# Side-chain replacements in a minibinder against a pentapeptide repeat protein

The starting design is an 81-residue minibinder that lays its third strand and third helix against a pentapeptide repeats family protein from Streptomycetaceae, possibly a single domain of it. All structures and binding effects described here are computed rather than measured, and may be mistaken.

Target sequence: MDRQQGHPRRLPRLQADGRHAEDVTLDDVLFENCKLDYSTFTRVRTVGPLIFSQCFLRETTFDAADLSTAAFEGCDLRLAEFGGGTYRHLDLRGNDLSQLRGLASLKQVIIDHGQTPQLAEALAAELDVTYGEDLDDK

Starting design: PPETLSVEVNPDRTLTIELDGQRIVARMTKEELEALLDAKEELGPDNAREVFEAIADSFEFADDLAAFFLIAADNVREERQ

Here is the predicted structure of the unmutated complex.
């Protein structure tokens, strides 16, 4: 067991600026309509069911997380970043993925076929591509 | 409205914890539930941050959950500014 029990509150779990949490383990949790924008979650992992439903995660980073088999549904994921970690079978259906970051980390995630253009748009932004239209200055 | 924290025990023994329209459904032990309800009664439902802080030192799951809940509460506070 790598979790501590019955211990005093630790500053690394909730930083003084209020936007950073680390070393969190979740089991059988549903977050609904939670405003988690502009935050950094480092080494968050689930050992059971985890669902974010209708949550706001704009510009939020999950770093070194293990969200395997978790789900985001109906969430605001604009500029959300998955920066390293494990996301096997993370369910991303029912979200707009066109502004996601950290696409290299999203191996084996679950999407609908119709979300593929959204991932292409996100990837184009991540790769900083040049669109041909931007070259027609005349 | 001032009602900001509610706790409801669901039939499958999970808890619904709600603050300002933000909901967390989680499974807590009997001891954690009793501590949360005692803190809520002692501190009042308008003091959700203080309620979670009061139990977080004693219960690691409550501390883990509080990390998300307090970030959400701070974001609501900043949006009101």
């Amino acid at each position: 067991m790598d979790r501590q029990q019955g211990h005093p509150r630790r500053l690394p779990r909730l930083q003084a600026d209020g936007r950073h949490a680390e070393d969190v383990t979740l089991d059988d949790v549903l977050f609904e309509n939670c405003k988690l924008d502009y935050s950094t979650f480092t080494r968050v992992r689930t050992v059971g069911p985890l669902i974010f439903s209708q949550c706001f995660l704009r510009e939020t980073t999950f770093d070194a997380a293990d969200l395997s088999t978790a789900a985001f549904e109906g969430c605001d994921l604009r500029l959300a970043e998955f920066g390293g970690g494990t996301y096997r079978h993370l369910d991303l259906r029912g979200n707009d993925l066109s502004q996601l970051r950290g696409l290299a980390s999203l191996k084996q995630v679950i999407i609908d076929h119709g979300q593929t253009p959204q991932l292409a748009e996100a990837l184009a932004a991540e790769l900083d591509v040049t669109y041909g239209e931007d070259l027609d200055d005349k | 409205p001032p009602e900001t924290l509610s706790v409801e025990v669901n039939p499958d023994r999970t808890l619904t914890i709600e603050l300002d329209g933000q909901r967390i459904v989680a499974r807590m032990t009997k001891e954690e539930l009793e501590a949360l309800l005692d803190a809520k009664e002692e501190l009042g439902p308008d003091n959700a941050r203080e309620v979670f802080e009061a139990i977080a030192d004693s219960f690691e799951f409550a501390d883990d959950l509080a990390a998300f809940f307090l970030i959400a509460a701070d974001n609501v506070r900043e949006e009101r500014q």

In the strand, binder Arg23 and Val25 pair through backbone hydrogen bonds with target Glu32 and Leu30. From the helix, binder Phe68 rests on a hydrophobic patch that includes target Val24, Leu26, Phe31 and Phe41. Salt bridges to target Arg13, Arg19, Asp28, Glu32 and Lys35 surround this core.

Each variant is made from the running best and compared with it. Replaced residues always belong to the binder.

## 1. Asp63 to Arg

Replacing Asp63 with Arg in the third helix raises predicted affinity. The aspartate forms a salt bridge with target Arg13, whereas the arginine packs on target Pro12 and lies near the like charge of target Arg9. These contacts do not readily explain the gain. The variant becomes the running best.

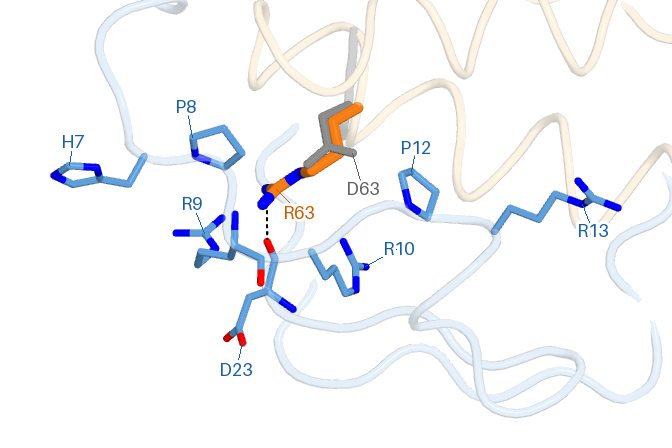
Asp63 to Arg near target Arg9, Pro12 and Arg13, with the old side chain gray, the new one orange and target residues blue. Throughout, dashed lines are the polar contacts of just the one model drawn; only those that persist from model to model count as bonds in the text.

## 2. Met28 to Gln, Glu60 to Arg and Arg63 to Lys

With Met28 to Gln, Glu60 to Arg and Arg63 to Lys, computed binding goes down sharply. Loop position 28 and helix position 60 lose their faint target contacts, and Lys63 only grazes the target Pro12 that arginine packs against. Weaker packing may contribute, but the three effects cannot be separated.

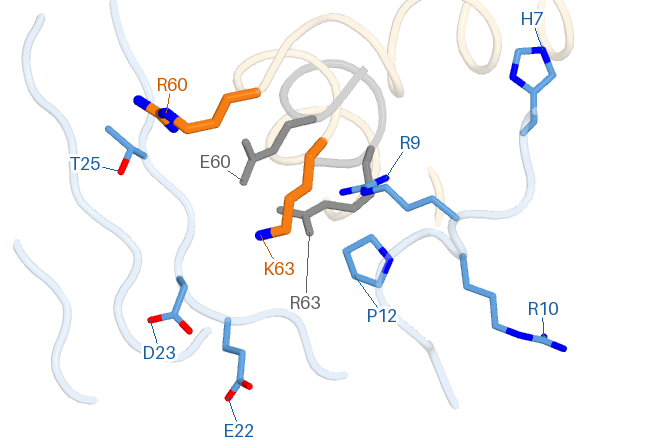
Arg63 to Lys and Glu60 to Arg, with target Arg9, Pro12, Glu22 and Asp23.

## 3. Ile71 to Trp and Glu78 to Gln

Ile71 to Trp with Glu78 to Gln, both in the third helix, is computed to be strongly unfavorable. Isoleucine packs on target Arg19 and Phe41, while tryptophan meets target Leu14 and Gly18 in a shifted pose. The indole may be too bulky for the original site, though Gln78 also gives up a marginal contact with target Arg19.

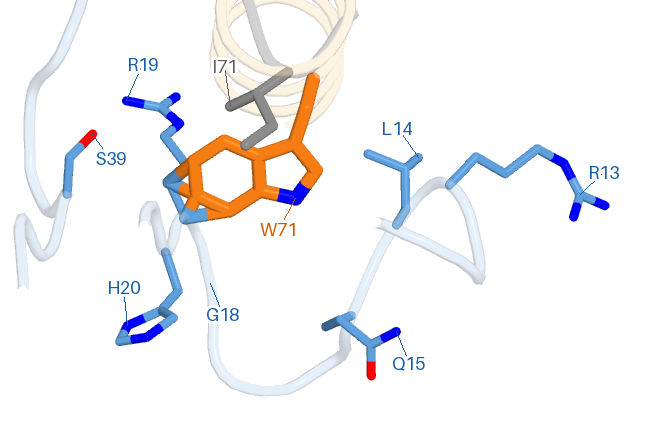
Ile71 to Trp near target Leu14, Gly18 and Arg19, with the old binder overlaid on the new pose.

## 4. Ile71 to Gln

Predicted affinity falls when Ile71 alone changes to Gln. The glutamine finds no lasting partner, the binder shifts, and its Phe68 leaves target Leu26. Together with the tryptophan variant, this suggests that the site suits a moderately sized hydrophobic side chain.

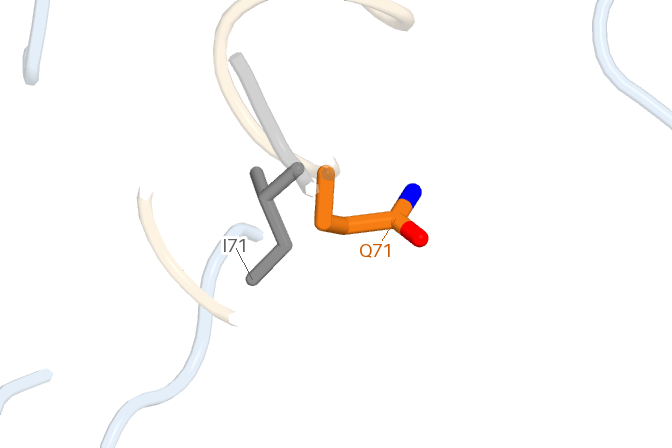
Ile71 to Gln, with the old binder overlaid on the new pose and no target residue near enough to draw.

## 5. Arg23 to Ala and Asp64 to Leu

The variant carrying Arg23 to Ala and Asp64 to Leu is much less likely to bind, by the model. Ala23 preserves the strand's backbone hydrogen bond to target Glu32 but loses the salt bridge and packing. In the helix, Leu64 trades packing on target Val24 and a hydrogen bond to the target Thr25 backbone for contact with target Leu26. The pose moves, and either replacement could contribute.

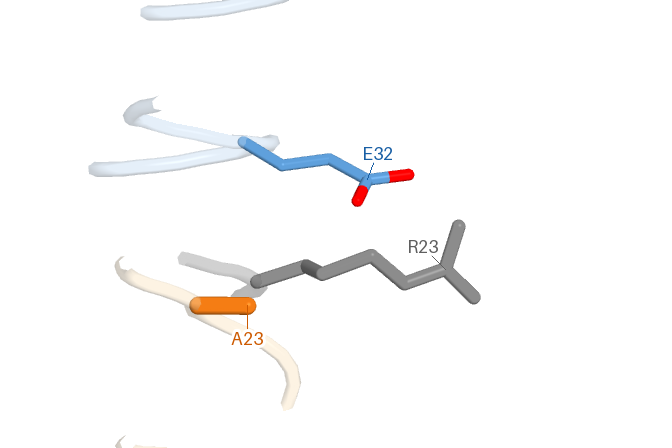
Arg23 to Ala beside target Glu32.

## 6. Thr29 to Ser

Thr29 to Ser leaves computed binding essentially unchanged. This loop threonine only brushes target Arg3 and the serine has no stable contact, so the missing methyl group probably matters little. The running best keeps Thr29.

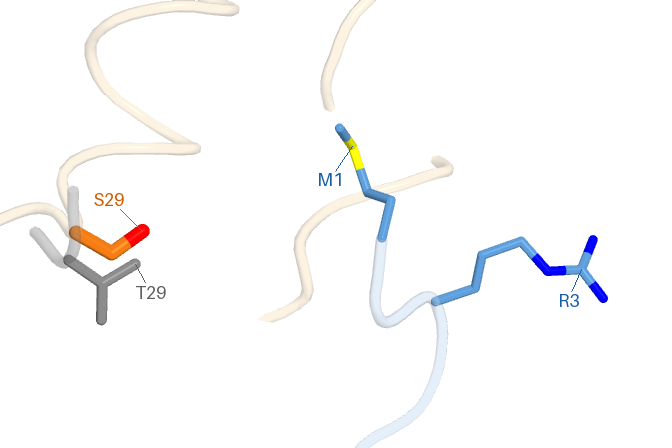
Thr29 to Ser near target Met1 and Arg3.

## 7. Asp64 to Leu

On its own, Asp64 to Leu is predicted to impair binding. Leucine packs on target Val24 and Leu26 but cannot hydrogen-bond to the target Thr25 backbone. As the pose shifts, binder Phe61 and Phe68 both lose target Leu26, suggesting that leucine displaces better packing. The larger drop in variant 5 implies that Arg23 is also valuable.

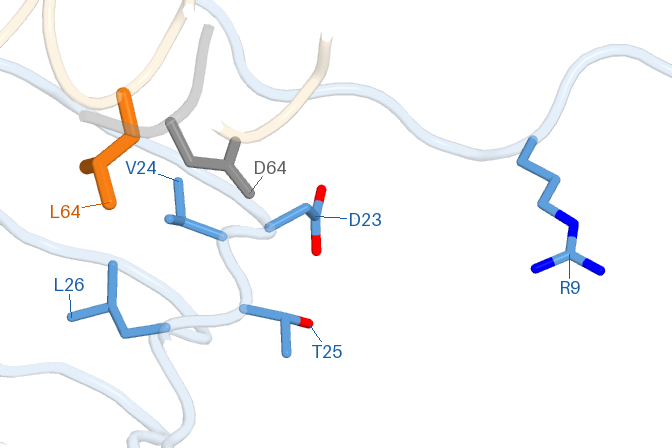
Asp64 to Leu against target Val24, Thr25 and Leu26.

## 8. Asp64 to Gly

Predicted affinity holds about level with Asp64 to Gly. Glycine makes only glancing contact with target Val24, Thr25 and Leu26, while binder Glu60 picks up a hydrogen bond to that threonine. The aspartate's bond thus appears replaceable, and leucine's penalty may owe more to hydrophobic bulk. Asp64 stays.

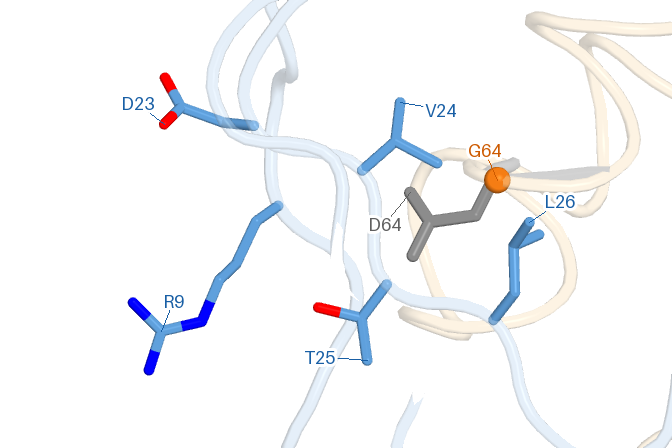
Asp64 to Gly with target Val24, Thr25 and Leu26.

## 9. Asp64 to Glu and Asn75 to Tyr

Combining Asp64 to Glu with Asn75 to Tyr lowers computed binding. Glu64 reproduces the aspartate's contacts. Farther along the helix, Tyr75 loses the asparagine's hydrogen bonds to target Arg19 and the backbone of target Lys35 and Asp37, and binder Glu79 loses its salt bridge to that lysine. A poorly fitting ring is a plausible cause, but it is not tested alone.

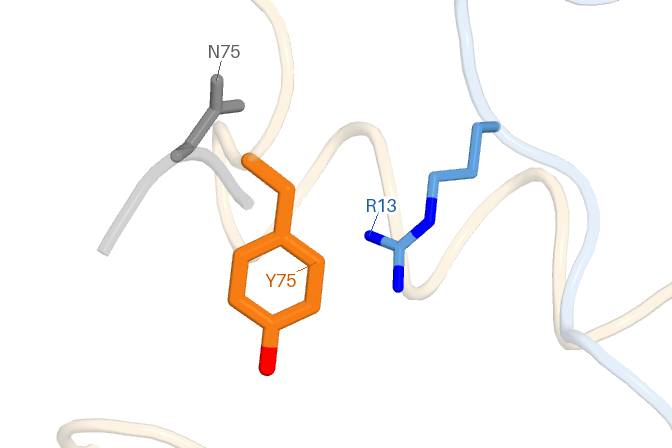
Asn75 to Tyr and target Arg13, with the old binder overlaid on the new pose.

## 10. Ala26 to Ile and Phe61 to Met

Ala26 to Ile together with Phe61 to Met is computed to be unfavorable. In the strand, Ile26 gains packing on target Val29. Phe61 spans target Arg3, Leu26 and Val29, whereas methionine reaches target Leu26 and Asp27. The flat ring may cover this surface better than the new pair does.

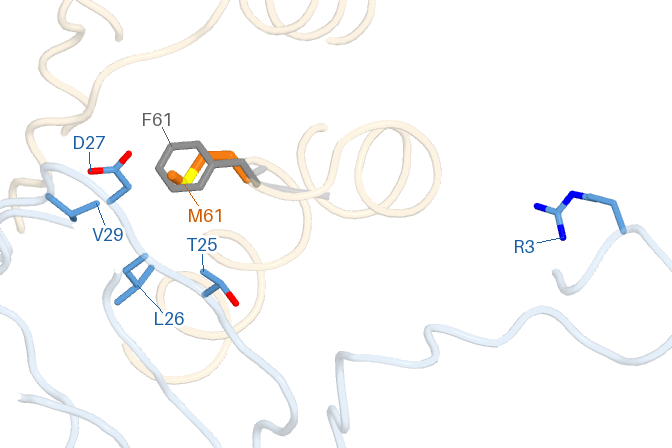
Phe61 to Met among target Arg3, Leu26, Asp27 and Val29.

## 11. Phe68 to Tyr

Phe68 to Tyr makes the design less likely to bind, by the model. The ring stays on most of the hydrophobic patch but loses target Leu36 and Phe52 as the pose shifts. The added hydroxyl probably sits poorly among nonpolar side chains, which offer it no hydrogen-bond partner.

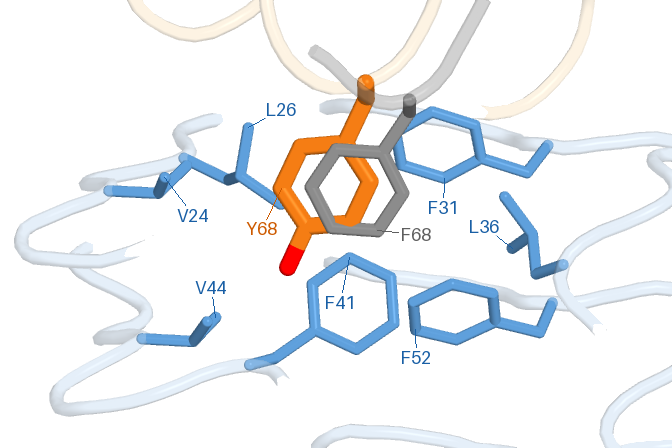
Phe68 to Tyr among target Val24, Leu26, Phe31, Leu36, Phe41, Val44 and Phe52.

## 12. Val25 to Tyr

With Val25 to Tyr, predicted affinity falls. The tyrosine retains strand pairing and packing with target Leu30 and adds a hydrogen bond to target Glu32, while binder Leu65 loses target Val29. The contacts give no clear explanation, although valine's β-branched shape may better support the strand.

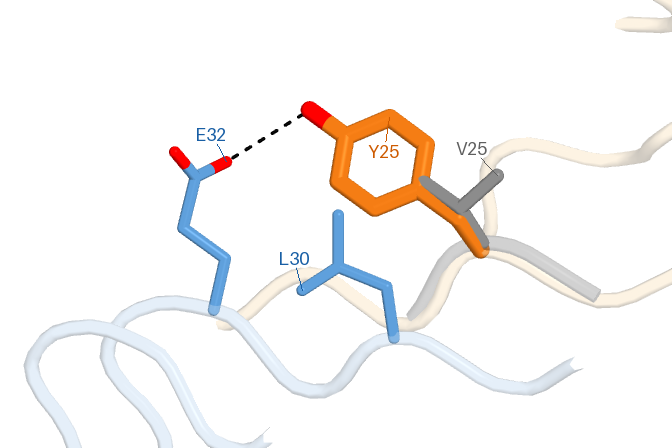
Val25 to Tyr beside target Leu30 and Glu32.

## 13. Gln22 to Glu and Glu32 to Met

Gln22 to Glu plus Glu32 to Met is predicted to impair binding severely, and the model cannot place the binder reliably. In the running best, Gln22 packs on target Cys34 and hydrogen-bonds to the target Lys35 backbone, while binder Glu32 in the first helix pairs with target Arg3. Glutamate lacks the amide donor and methionine lacks the charge, so either loss could matter.

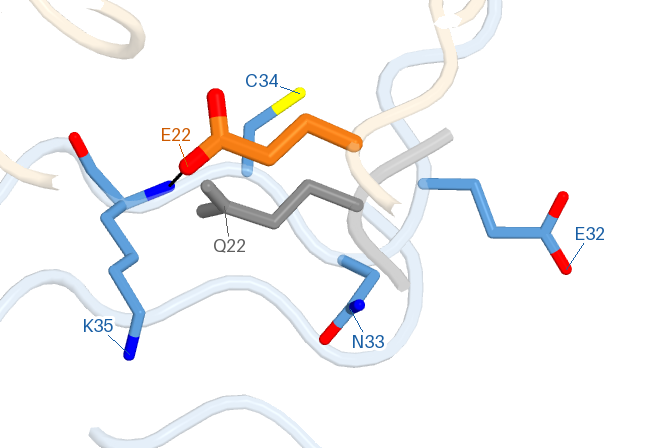
Gln22 to Glu near target Glu32, Asn33, Cys34 and Lys35.

## 14. Thr16 to Ile, Glu32 to Asp and Ala72 to Leu

Computed binding goes down with Thr16 to Ile, Glu32 to Asp and Ala72 to Leu. Position 16, in the second strand, has no stable target contact either way, and the shorter Asp32 loses the salt bridge to target Arg3. In the third helix, Leu72 packs on target Cys34 and Leu36 where alanine makes little contact, while binder Phe68 loses target Leu36 and Phe52. No single replacement can be blamed.

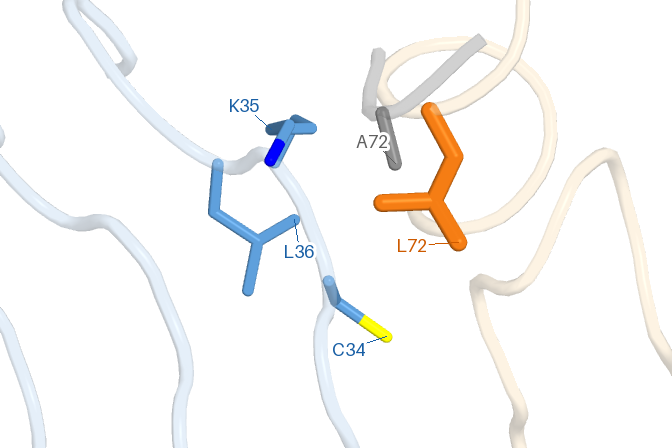
Ala72 to Leu with target Cys34, Lys35 and Leu36.

## 15. Glu31 to His and Arg49 to Asp

Glu31 to His and Arg49 to Asp together cause a large fall in predicted affinity. These positions, in the first and second helices, have no persistent target contact before or after, so direct interactions do not account for the result.

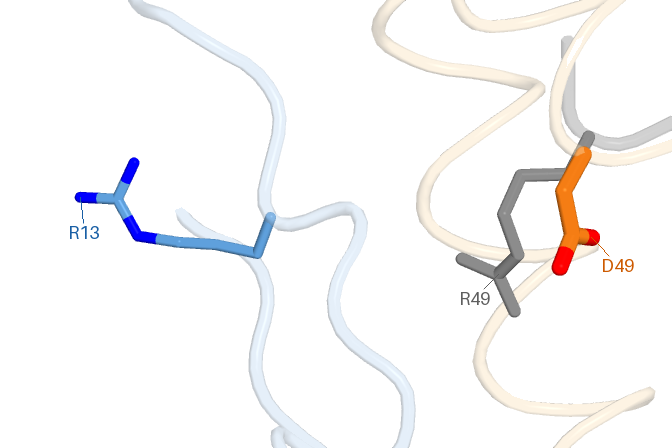
Arg49 to Asp with target Arg13.

## 16. Val25 to Ile and Ala72 to Leu

Val25 to Ile with Ala72 to Leu is predicted to improve binding. Isoleucine keeps the β-branched shape and both interactions with target Leu30, and Leu72 again packs on target Cys34 and Leu36. Added nonpolar contact may explain the gain, in which case the other replacements in variant 14 could have masked a useful leucine. Neither change is isolated, and both enter the running best.

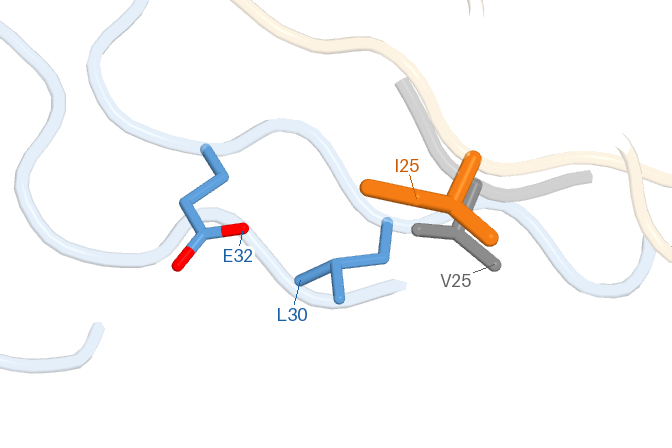
Val25 to Ile beside target Leu30 and Glu32.

## 17. Ala56 to Arg

Ala56 to Arg, in the second helix, is computed to be highly unfavorable. Neither side chain holds a target contact, leaving the drop unexplained by the interface. The long, charged arginine might disturb the binder's own packing.

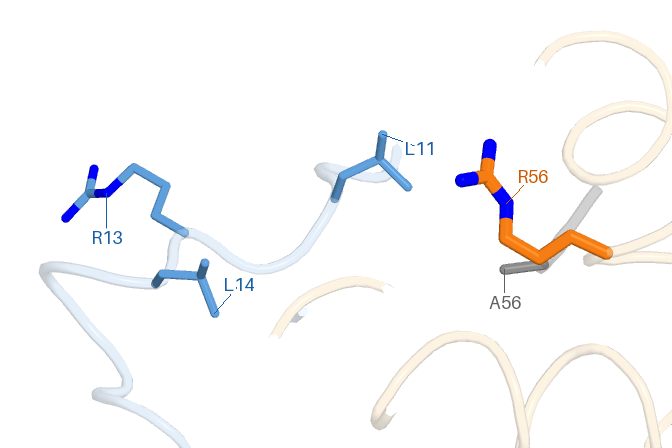
Ala56 to Arg with target Leu11, Arg13 and Leu14.

## 18. Gln22 to Asn, Ala67 to Gln and Asn75 to Ala

With Gln22 to Asn, Ala67 to Gln and Asn75 to Ala, predicted affinity rises. Asn22 packs less widely but retains an amide and the hydrogen bond to the target Lys35 backbone. Where alanine only skims the surface, Gln67 packs on target Ala21 and hydrogen-bonds to the target Glu22 backbone. Ala75 gives up the bonds to target Arg19 and Lys35, which therefore seem dispensable in this setting. The credit is shared, and all three replacements are kept.

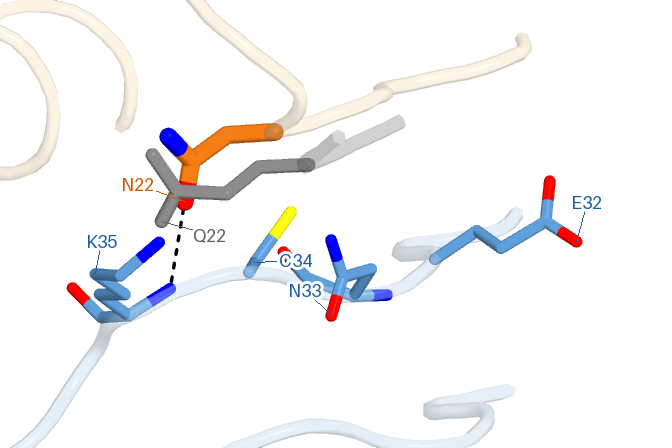
Gln22 to Asn near target Asn33, Cys34 and Lys35.

## The final design

Variant 18 is the best overall, with a confidently modelled interface and far better predicted binding than the start. It carries Asn22, Ile25, Arg63, Gln67, Leu72 and Ala75.

Final design: PPETLSVEVNPDRTLTIELDGNRIIARMTKEELEALLDAKEELGPDNAREVFEAIADSFEFARDLAQFFLILADAVREERQ

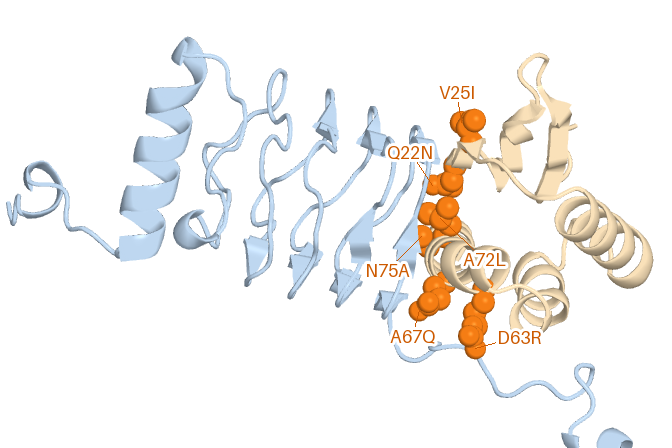
The final complex, with the target pale blue, the binder pale orange and side chains that differ from the start as orange spheres.

## What the target wants from a binder

The predictions favor a strand paired with target Leu30 and Glu32, with an amide at binder position 22, arginine at 23 for the salt bridge, and a β-branched residue at 25. On the helix, they favor Phe68 in the hydrophobic patch, supported by Phe61 and Ile71. Leu72 against target Cys34 and Leu36, and Gln67 reaching the target Glu22 backbone, both appear useful, though only tested in combinations. Arg63 is preferred to aspartate for unclear reasons, and position 64 accepts aspartate or glycine.

The predictions argue against tyrosine at binder position 25 or 68, leucine at 64, glutamine at 71 and arginine at 56. Combined variants also caution against large rings at 71 or 75, removing binder Glu32, and altering charges away from the interface.